Variants of a minibinder against an SMI1/KNR4 family protein

The binder covered a surface of an SMI1/KNR4 family protein from Micromonosporaceae where strands presented glutamate, tyrosine and methionine side chains, bordered by charged loop residues and a helical patch of leucine and threonine. All structures and outcomes were computed, and none was tested by experiment.

Target sequence: MDDLTRADLENVLPREGFAPDSYRLHGGIGANECYVLDLGPAGLEVYYSERGMKGSLRVFRTEGEACTYFLELLRRDLTTRRQQ

Starting 88-residue minibinder: SHDDLNITQVDIKVKGDTLTKEDARKIVEELIREFGASPIASLSVMREGKLIRFYVDLKDGSFITLRAHKDKNNIFFIHATVYLKKKQ

Here is the predicted structure of the unmutated complex.
Amino acid sequence: MDDLTRADLENVLPREGFAPDSYRLHGGIGANECYVLDLGPAGLEVYYSERGMKGSLRVFRTEGEACTYFLELLRRDLTTRRQQ
Amino acid sequence: SHDDLNITQVDIKVKGDTLTKEDARKIVEELIREFGASPIASLSVMREGKLIRFYVDLKDGSFITLRAHKDKNNIFFIHATVYLKKKQ
């Protein structure tokens, strides 16, 4: 089983052309209008942050599940792409 | 507190060369009717390349955001997030 890690995503996300300000892999402090992956009390949290709110919050027990979902989420949201 | 908000995401497709404030107002008014939300208090837009964001405040403090990106077929993919205050 090859599980994705946040370290993997640090390389994958720029390579796939996601805008750096569209995601945060290491916590949501100061995050605004971006997707966040953060370690929370019940597991790894994935959400869209805006106005201090956690939109579409999901919690995963393993890093592999959280990272896989995070990558799929960014891929489906075309607004996360770098603009030229 | 972080307030008792009901948060819903809706995906919408609209064909066109551009997406105007008036287009966004019509979309938001349909969402307001669908979810029984408060009327619009303000609507603003930010454009960056092919990305368009609309920020919509409702009169009761609820809000709606639209994030739109146009594909090569002149179809806007719009990710709408509706933040509604829970009723007492």

Each design was made from, and compared with, the best design so far, initially the starting sequence. All mutations were in the binder.

(1) In p.Asn6Asp/p.Tyr55Arg, the mutations replaced Asn6 in strand 1, which had no stable target contact, and Tyr55 in strand 3, which lay against target Glu33 and hydrogen-bonded to it. The predicted interface was worse than that of the start, which was retained. The variant could not be placed reliably on the target. Loss of the tyrosine contacts was a plausible cause, although the pair did not separate the two mutations.

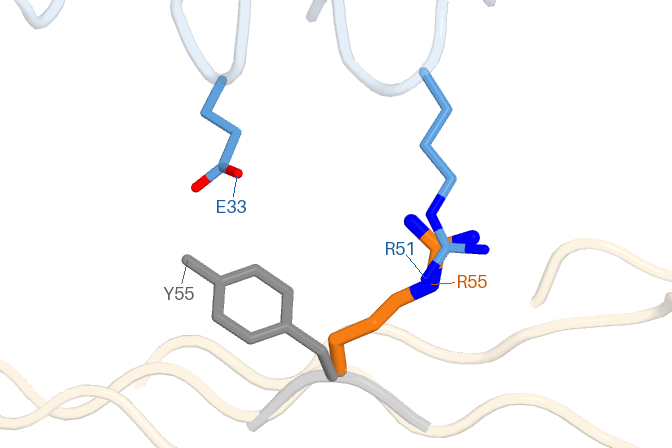
The p.Tyr55Arg site, overlaid on the earlier pose, with the old side chain in gray, the new one in orange, and target Glu33 and Arg51 in blue. The close-ups each come from a single predicted structure, whose polar contacts are dashed; the discussion ignores those that don't recur across predictions.

(2) Design p.Leu5Phe/p.Thr81Asn altered Leu5 in strand 1, which rested on target Met53, and Thr81 in strand 5, which grazed target Glu50. The pair was predicted to favor binding strongly and was carried forward. Phe5 still packed against Met53, Asn81 hydrogen-bonded to Glu50, and binder Arg53 gained packing against target Glu33. A broader nonpolar face and a longer polar side chain could each have contributed.

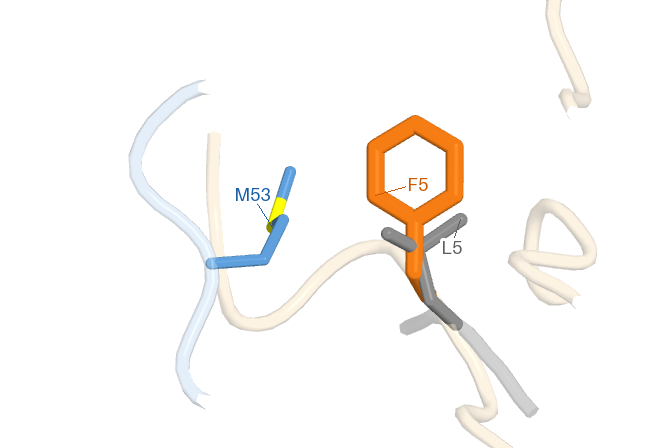
The p.Leu5Phe site with target Met53.

(3) The single mutation p.Tyr55Arg removed the tyrosine that packed against and hydrogen-bonded to target Glu33. It was computed to be strongly affinity-reducing and was discarded. No dependable bound arrangement emerged. Although arginine can pair with glutamate, its charge apparently could not substitute for the rigid ring and hydroxyl.

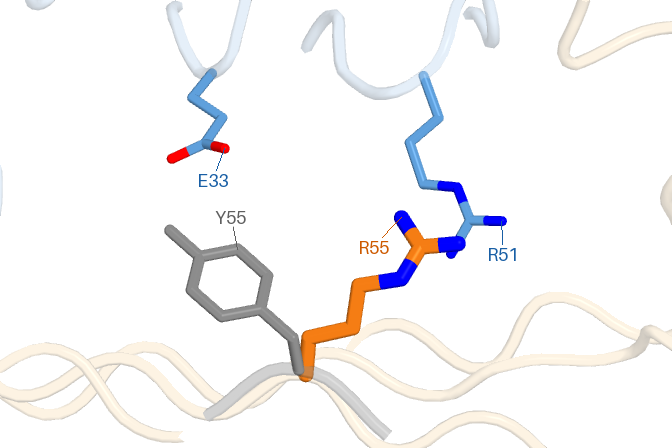
The p.Tyr55Arg site, overlaid on the earlier pose, with target Glu33 and Arg51.

(4) Mutation p.His2Asn changed a residue of the N-terminal loop that leaned on target Met53. Against the best design so far, predicted binding was stronger, and the mutation was kept. Asn2 touched target Met53 and Lys54 and hydrogen-bonded to the Lys54 backbone. The compact amide probably helped to anchor this end of the binder.

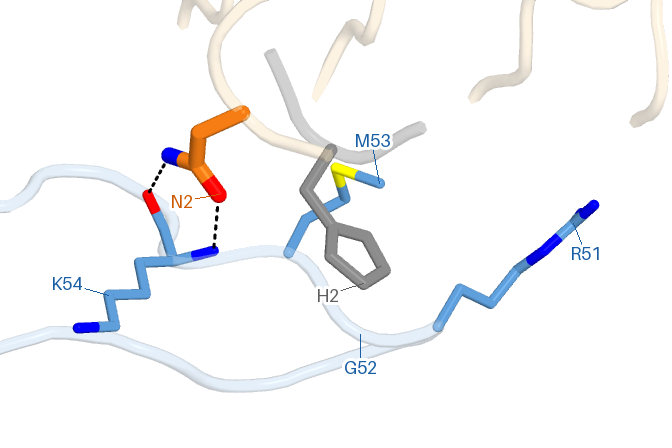
The p.His2Asn site with target Arg51, Gly52, Met53 and Lys54.

(5) Design p.Asn2Val/p.Tyr83Glu replaced that backbone-bonding asparagine and Tyr83 in strand 5, which hydrogen-bonded to target Glu50 and lay across Glu50 and Met53. In the prediction, the mutant looked like a large step backward, and it was dropped. Its placement was uncertain. Valine has no hydrogen-bonding side chain, and glutamate may have repelled Glu50, so either mutation could have been responsible.

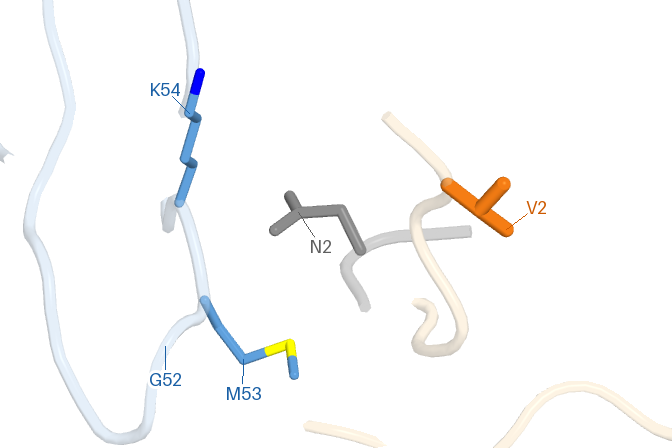
The p.Asn2Val site, overlaid on the earlier pose, with target Gly52, Met53 and Lys54.

(6) Mutation p.Arg53Tyr replaced a strand 3 arginine that formed a salt bridge with target Glu33 and a hydrogen bond with target Tyr48. The modelled interface was far worse than that of the best design so far, so Arg53 stayed. No reliable complex was obtained, plausibly because a neutral ring could not complement the charge of Glu33.

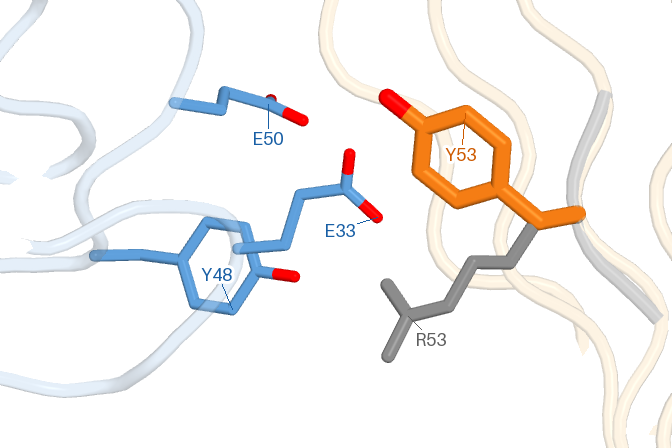
The p.Arg53Tyr site, overlaid on the earlier pose, with target Glu33, Tyr48 and Glu50.

(7) In p.Leu51Glu/p.His69Arg, both positions faced the helical patch: Leu51 in strand 3 touched target Thr79, and His69 in strand 4 touched target Leu78 and Thr79. The pair was predicted to disfavor binding strongly and was rejected. New contacts could not be assigned with confidence. Charged side chains probably suited this partly nonpolar patch poorly, although their separate effects were unknown.

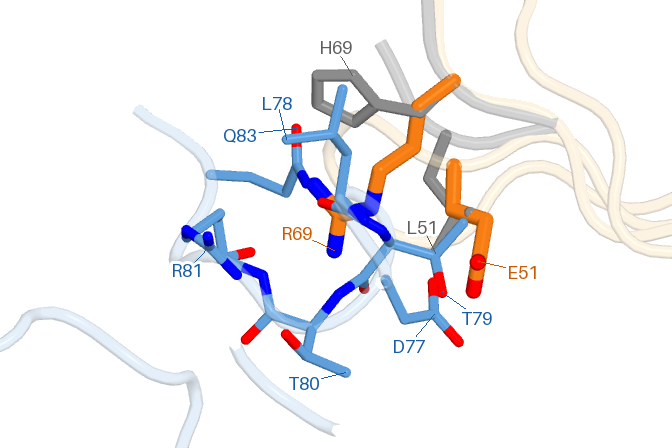
The p.Leu51Glu/p.His69Arg sites, overlaid on the earlier pose, with target Asp77, Leu78, Thr79, Thr80, Arg81 and Gln83.

(8) Mutation p.Thr65Trp changed a strand 4 threonine that sat against target Glu50 and hydrogen-bonded to it. It was modelled as strongly affinity-reducing and was not kept. The binder found no well-defined position. The bulky indole probably did not fit where a small hydroxyl-bearing residue had met the carboxylate.

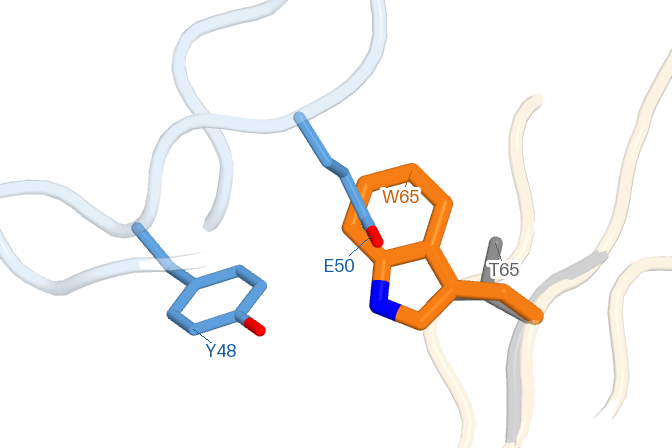
The p.Thr65Trp site, overlaid on the earlier pose, with target Tyr48 and Glu50.

(9) Design p.Ser1Asp/p.Phe77His altered the terminal Ser1, which brushed target Met53, and Phe77 in strand 5, which rested on target Leu78. Predicted binding was about equivalent to that of the best design so far, which remained unchanged. Asp1 was just as peripheral, and His77 still met Leu78, suggesting that another flat ring could provide similar packing.

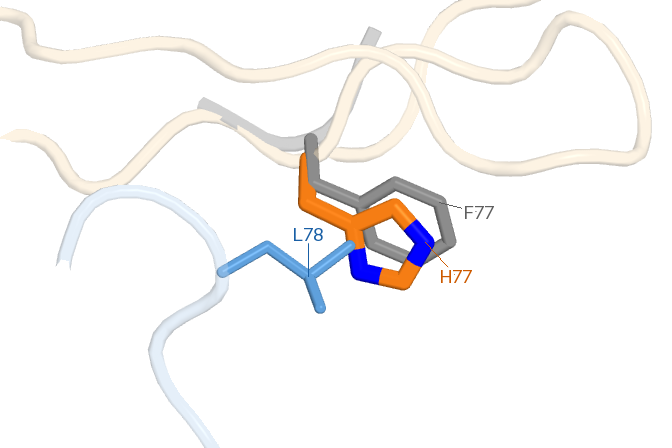
The p.Phe77His site with target Leu78.

(10) Mutation p.His69Val replaced the strand 4 histidine lying against target Leu78 and Thr79. The modelled mutant looked like an improvement and became the best design so far. Val69 touched the same residues, so the contacts alone did not explain the gain. Its nonpolar surface and preference for strands may have helped.

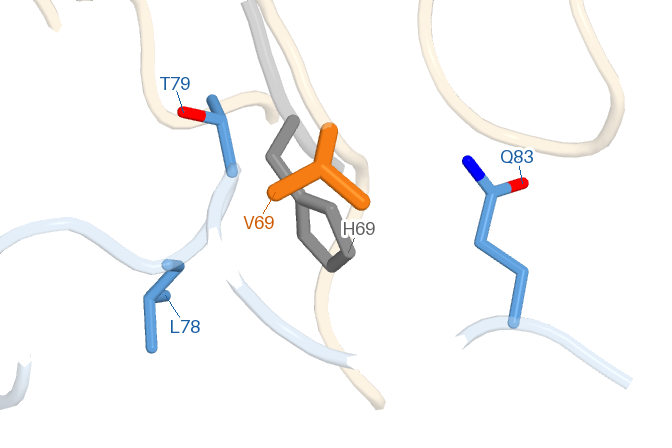
The p.His69Val site with target Leu78, Thr79 and Gln83.

(11) Design p.Tyr55Lys/p.Arg67Lys replaced Tyr55, the partner of target Glu33, and Arg67 in strand 4. On the target, Arg67 formed a salt bridge with Asp77, hydrogen-bonded to Tyr35 and Thr79, and packed against Tyr48 and Thr79. The computed interface was far worse, and neither mutation was retained. Lys55 formed a salt bridge with Glu33, while Lys67 hydrogen-bonded to Tyr48 and the Glu33 backbone but no longer engaged Tyr35 or Asp77. Backbone hydrogen bonds with target Gln83 also disappeared. Lysine apparently could not stand in for the tyrosine ring, the branched guanidinium group, or both.

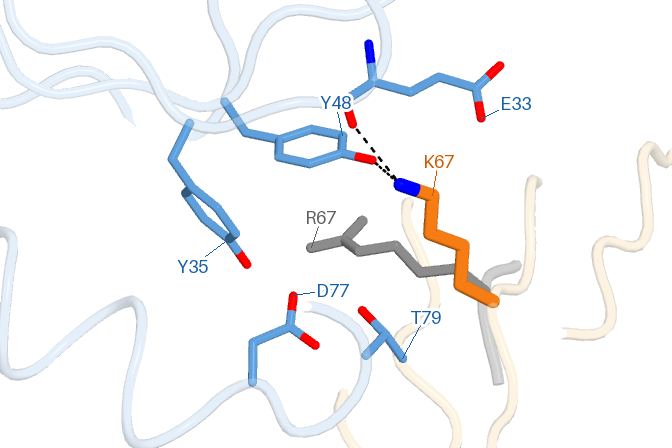
The p.Arg67Lys site with target Glu33, Tyr35, Tyr48, Asp77 and Thr79.

(12) In p.Arg67Glu/p.His79Arg, both replaced residues contacted target Asp77, Arg67 through its salt bridge and His79, in strand 5, through packing. The pair was expected to disfavor binding strongly and was set aside. No trustworthy bound arrangement resulted. Glu67 may have repelled Asp77, and Arg79 may have crowded the site or simply failed to compensate.

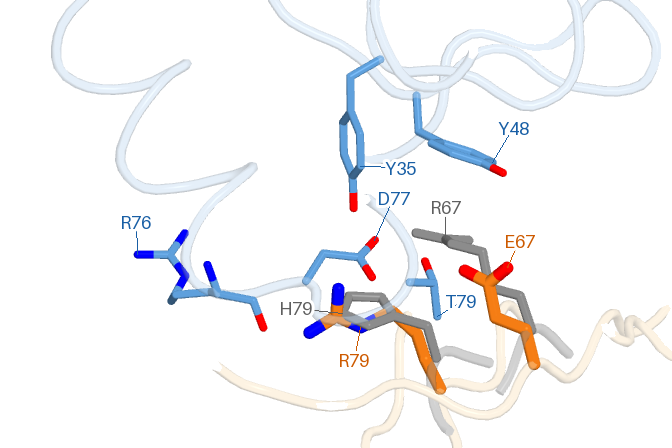
The p.Arg67Glu/p.His79Arg sites, overlaid on the earlier pose, with target Tyr35, Tyr48, Arg76, Asp77 and Thr79.

(13) Mutation p.His79Val replaced the histidine resting on target Asp77. It was predicted to be strongly affinity-reducing, and this design was not adopted. The binder shifted, leaving Val79 in marginal contact with target Ser56. Binder Gln9 and Asn81 gained hydrogen bonds to Ser56, but Arg67 lost its bonds to target Tyr35 and Asp77. In this background, the histidine probably helped to keep the binder aligned.

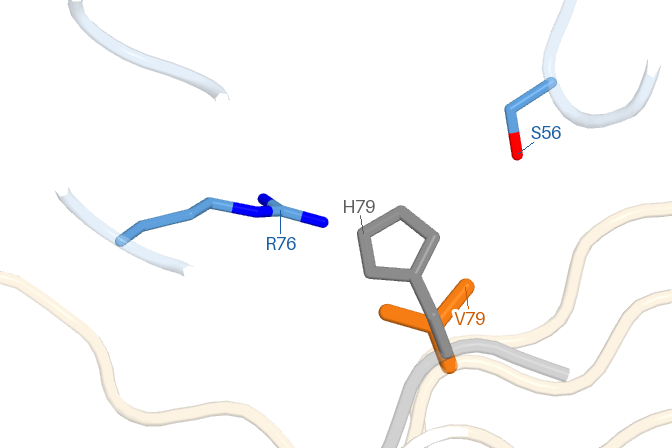
The p.His79Val site, with the earlier binder overlaid on the new pose, beside target Ser56 and Arg76.

(14) Design p.Asp57Glu/p.Tyr83Lys changed Asp57 in strand 3, which formed a salt bridge with target Arg51, and Tyr83, which contacted target Glu50 and Met53. Against the best design so far, computed binding was far weaker, and both mutations were dropped. Glu57 had no persistent partner, while Lys83 still touched Met53 but brought its positive charge near Arg51. Exchanging an attraction for a repulsion at Arg51 was a likely cause, together with the lost bond to Glu50.

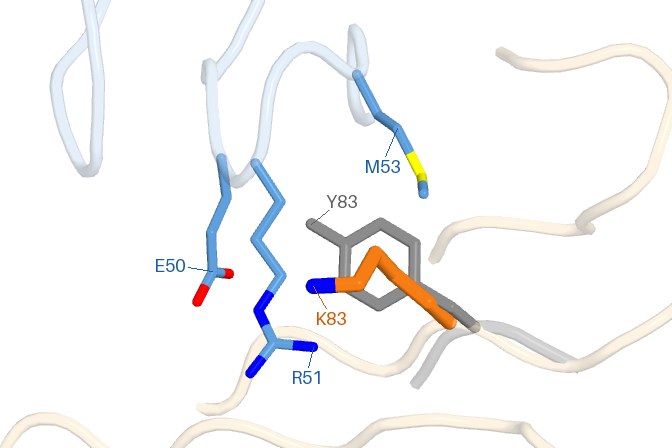
The p.Tyr83Lys site with target Glu50, Arg51 and Met53.

(15) Design p.Ser1Asn/p.Asn2Leu altered Ser1, which grazed target Met53, and Asn2, which touched target Met53 and Lys54 and bonded to the Lys54 backbone. The mutant looked like a step backward in the prediction and was not kept. Asn1 remained peripheral, and Leu2 preserved the packing but lost the hydrogen bond, the likeliest reason for the decline.

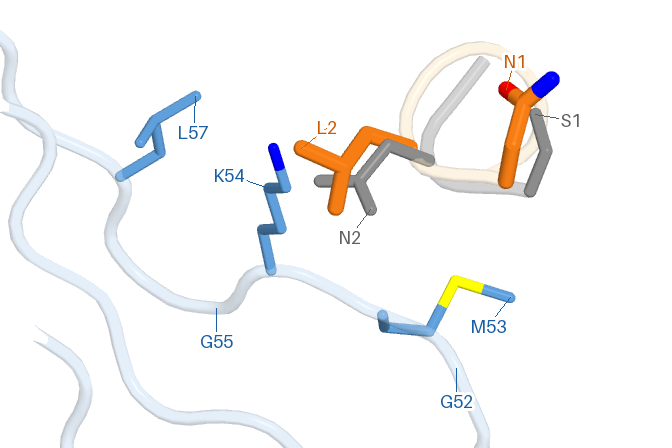
The p.Ser1Asn/p.Asn2Leu sites with target Gly52, Met53, Lys54, Gly55 and Leu57.

(16) In p.Met46Arg/p.His79Val, the mutations replaced Met46 in strand 2, which had no consistent target contact, and His79, which lay against target Asp77. The predicted interface was better than that of the best design so far, and both were kept. Arg46 formed a salt bridge with target Glu33, Val79 only skimmed target Asp77 and Thr79, and binder Phe77 gained contact with Asp77. Because p.His79Val alone had fared far worse in the same background, the reversal was attributable to Arg46, whose salt bridge probably held the binder in place. Whether valine offered any advantage over histidine alongside Arg46 was not tested.

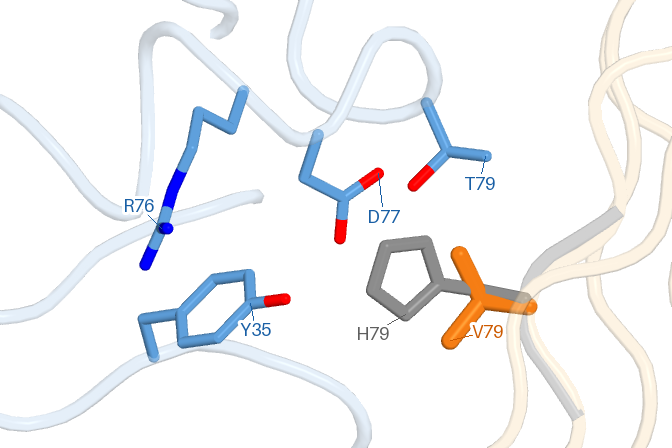
The p.His79Val site with target Tyr35, Arg76, Asp77 and Thr79.

Design 16 was the best overall, carrying p.His2Asn/p.Leu5Phe/p.Met46Arg/p.His69Val/p.His79Val/p.Thr81Asn. Its interface was modelled with confidence and was predicted to be far better than that of the start.

Final sequence: SNDDFNITQVDIKVKGDTLTKEDARKIVEELIREFGASPIASLSVRREGKLIRFYVDLKDGSFITLRAVKDKNNIFFIVANVYLKKKQ

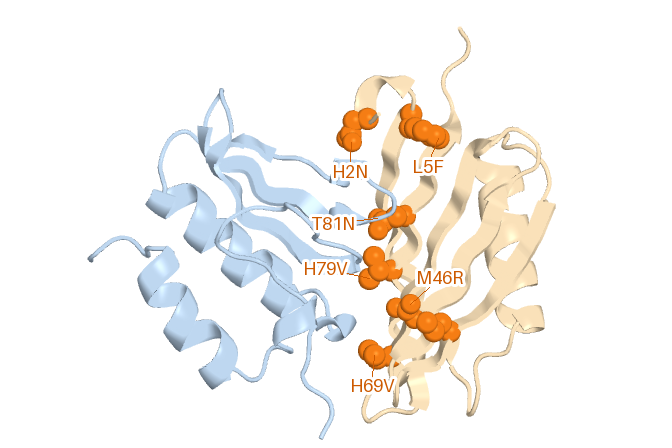
The whole final complex, with the target in pale blue, the binder in pale orange, and side chains differing from the start as orange spheres.

The predictions favored a binder whose strands matched the target's charges with side chains of suitable shape. Target Glu33 was met by Arg46, Arg53 and Tyr55; target Glu50 by the small Thr65 and the hydrogen-bond donors Asn81 and Tyr83; target Asp77 and Tyr35 by Arg67; and target Arg51 by Asp57 and Phe63. Around this polar center, they favored nonpolar packing, with Phe5 on target Met53 and Leu51, Val69 and a ring at position 77 over target Leu78 and Thr79, plus an amide at position 2 for the target Lys54 backbone. Single mutations argued against arginine at binder position 55, tyrosine at 53, tryptophan at 65, and valine at 79 without Arg46. Paired mutations argued, less specifically, against replacing Arg67, lengthening Asp57, making position 2 aliphatic, or placing charges at 51, 69 and 83.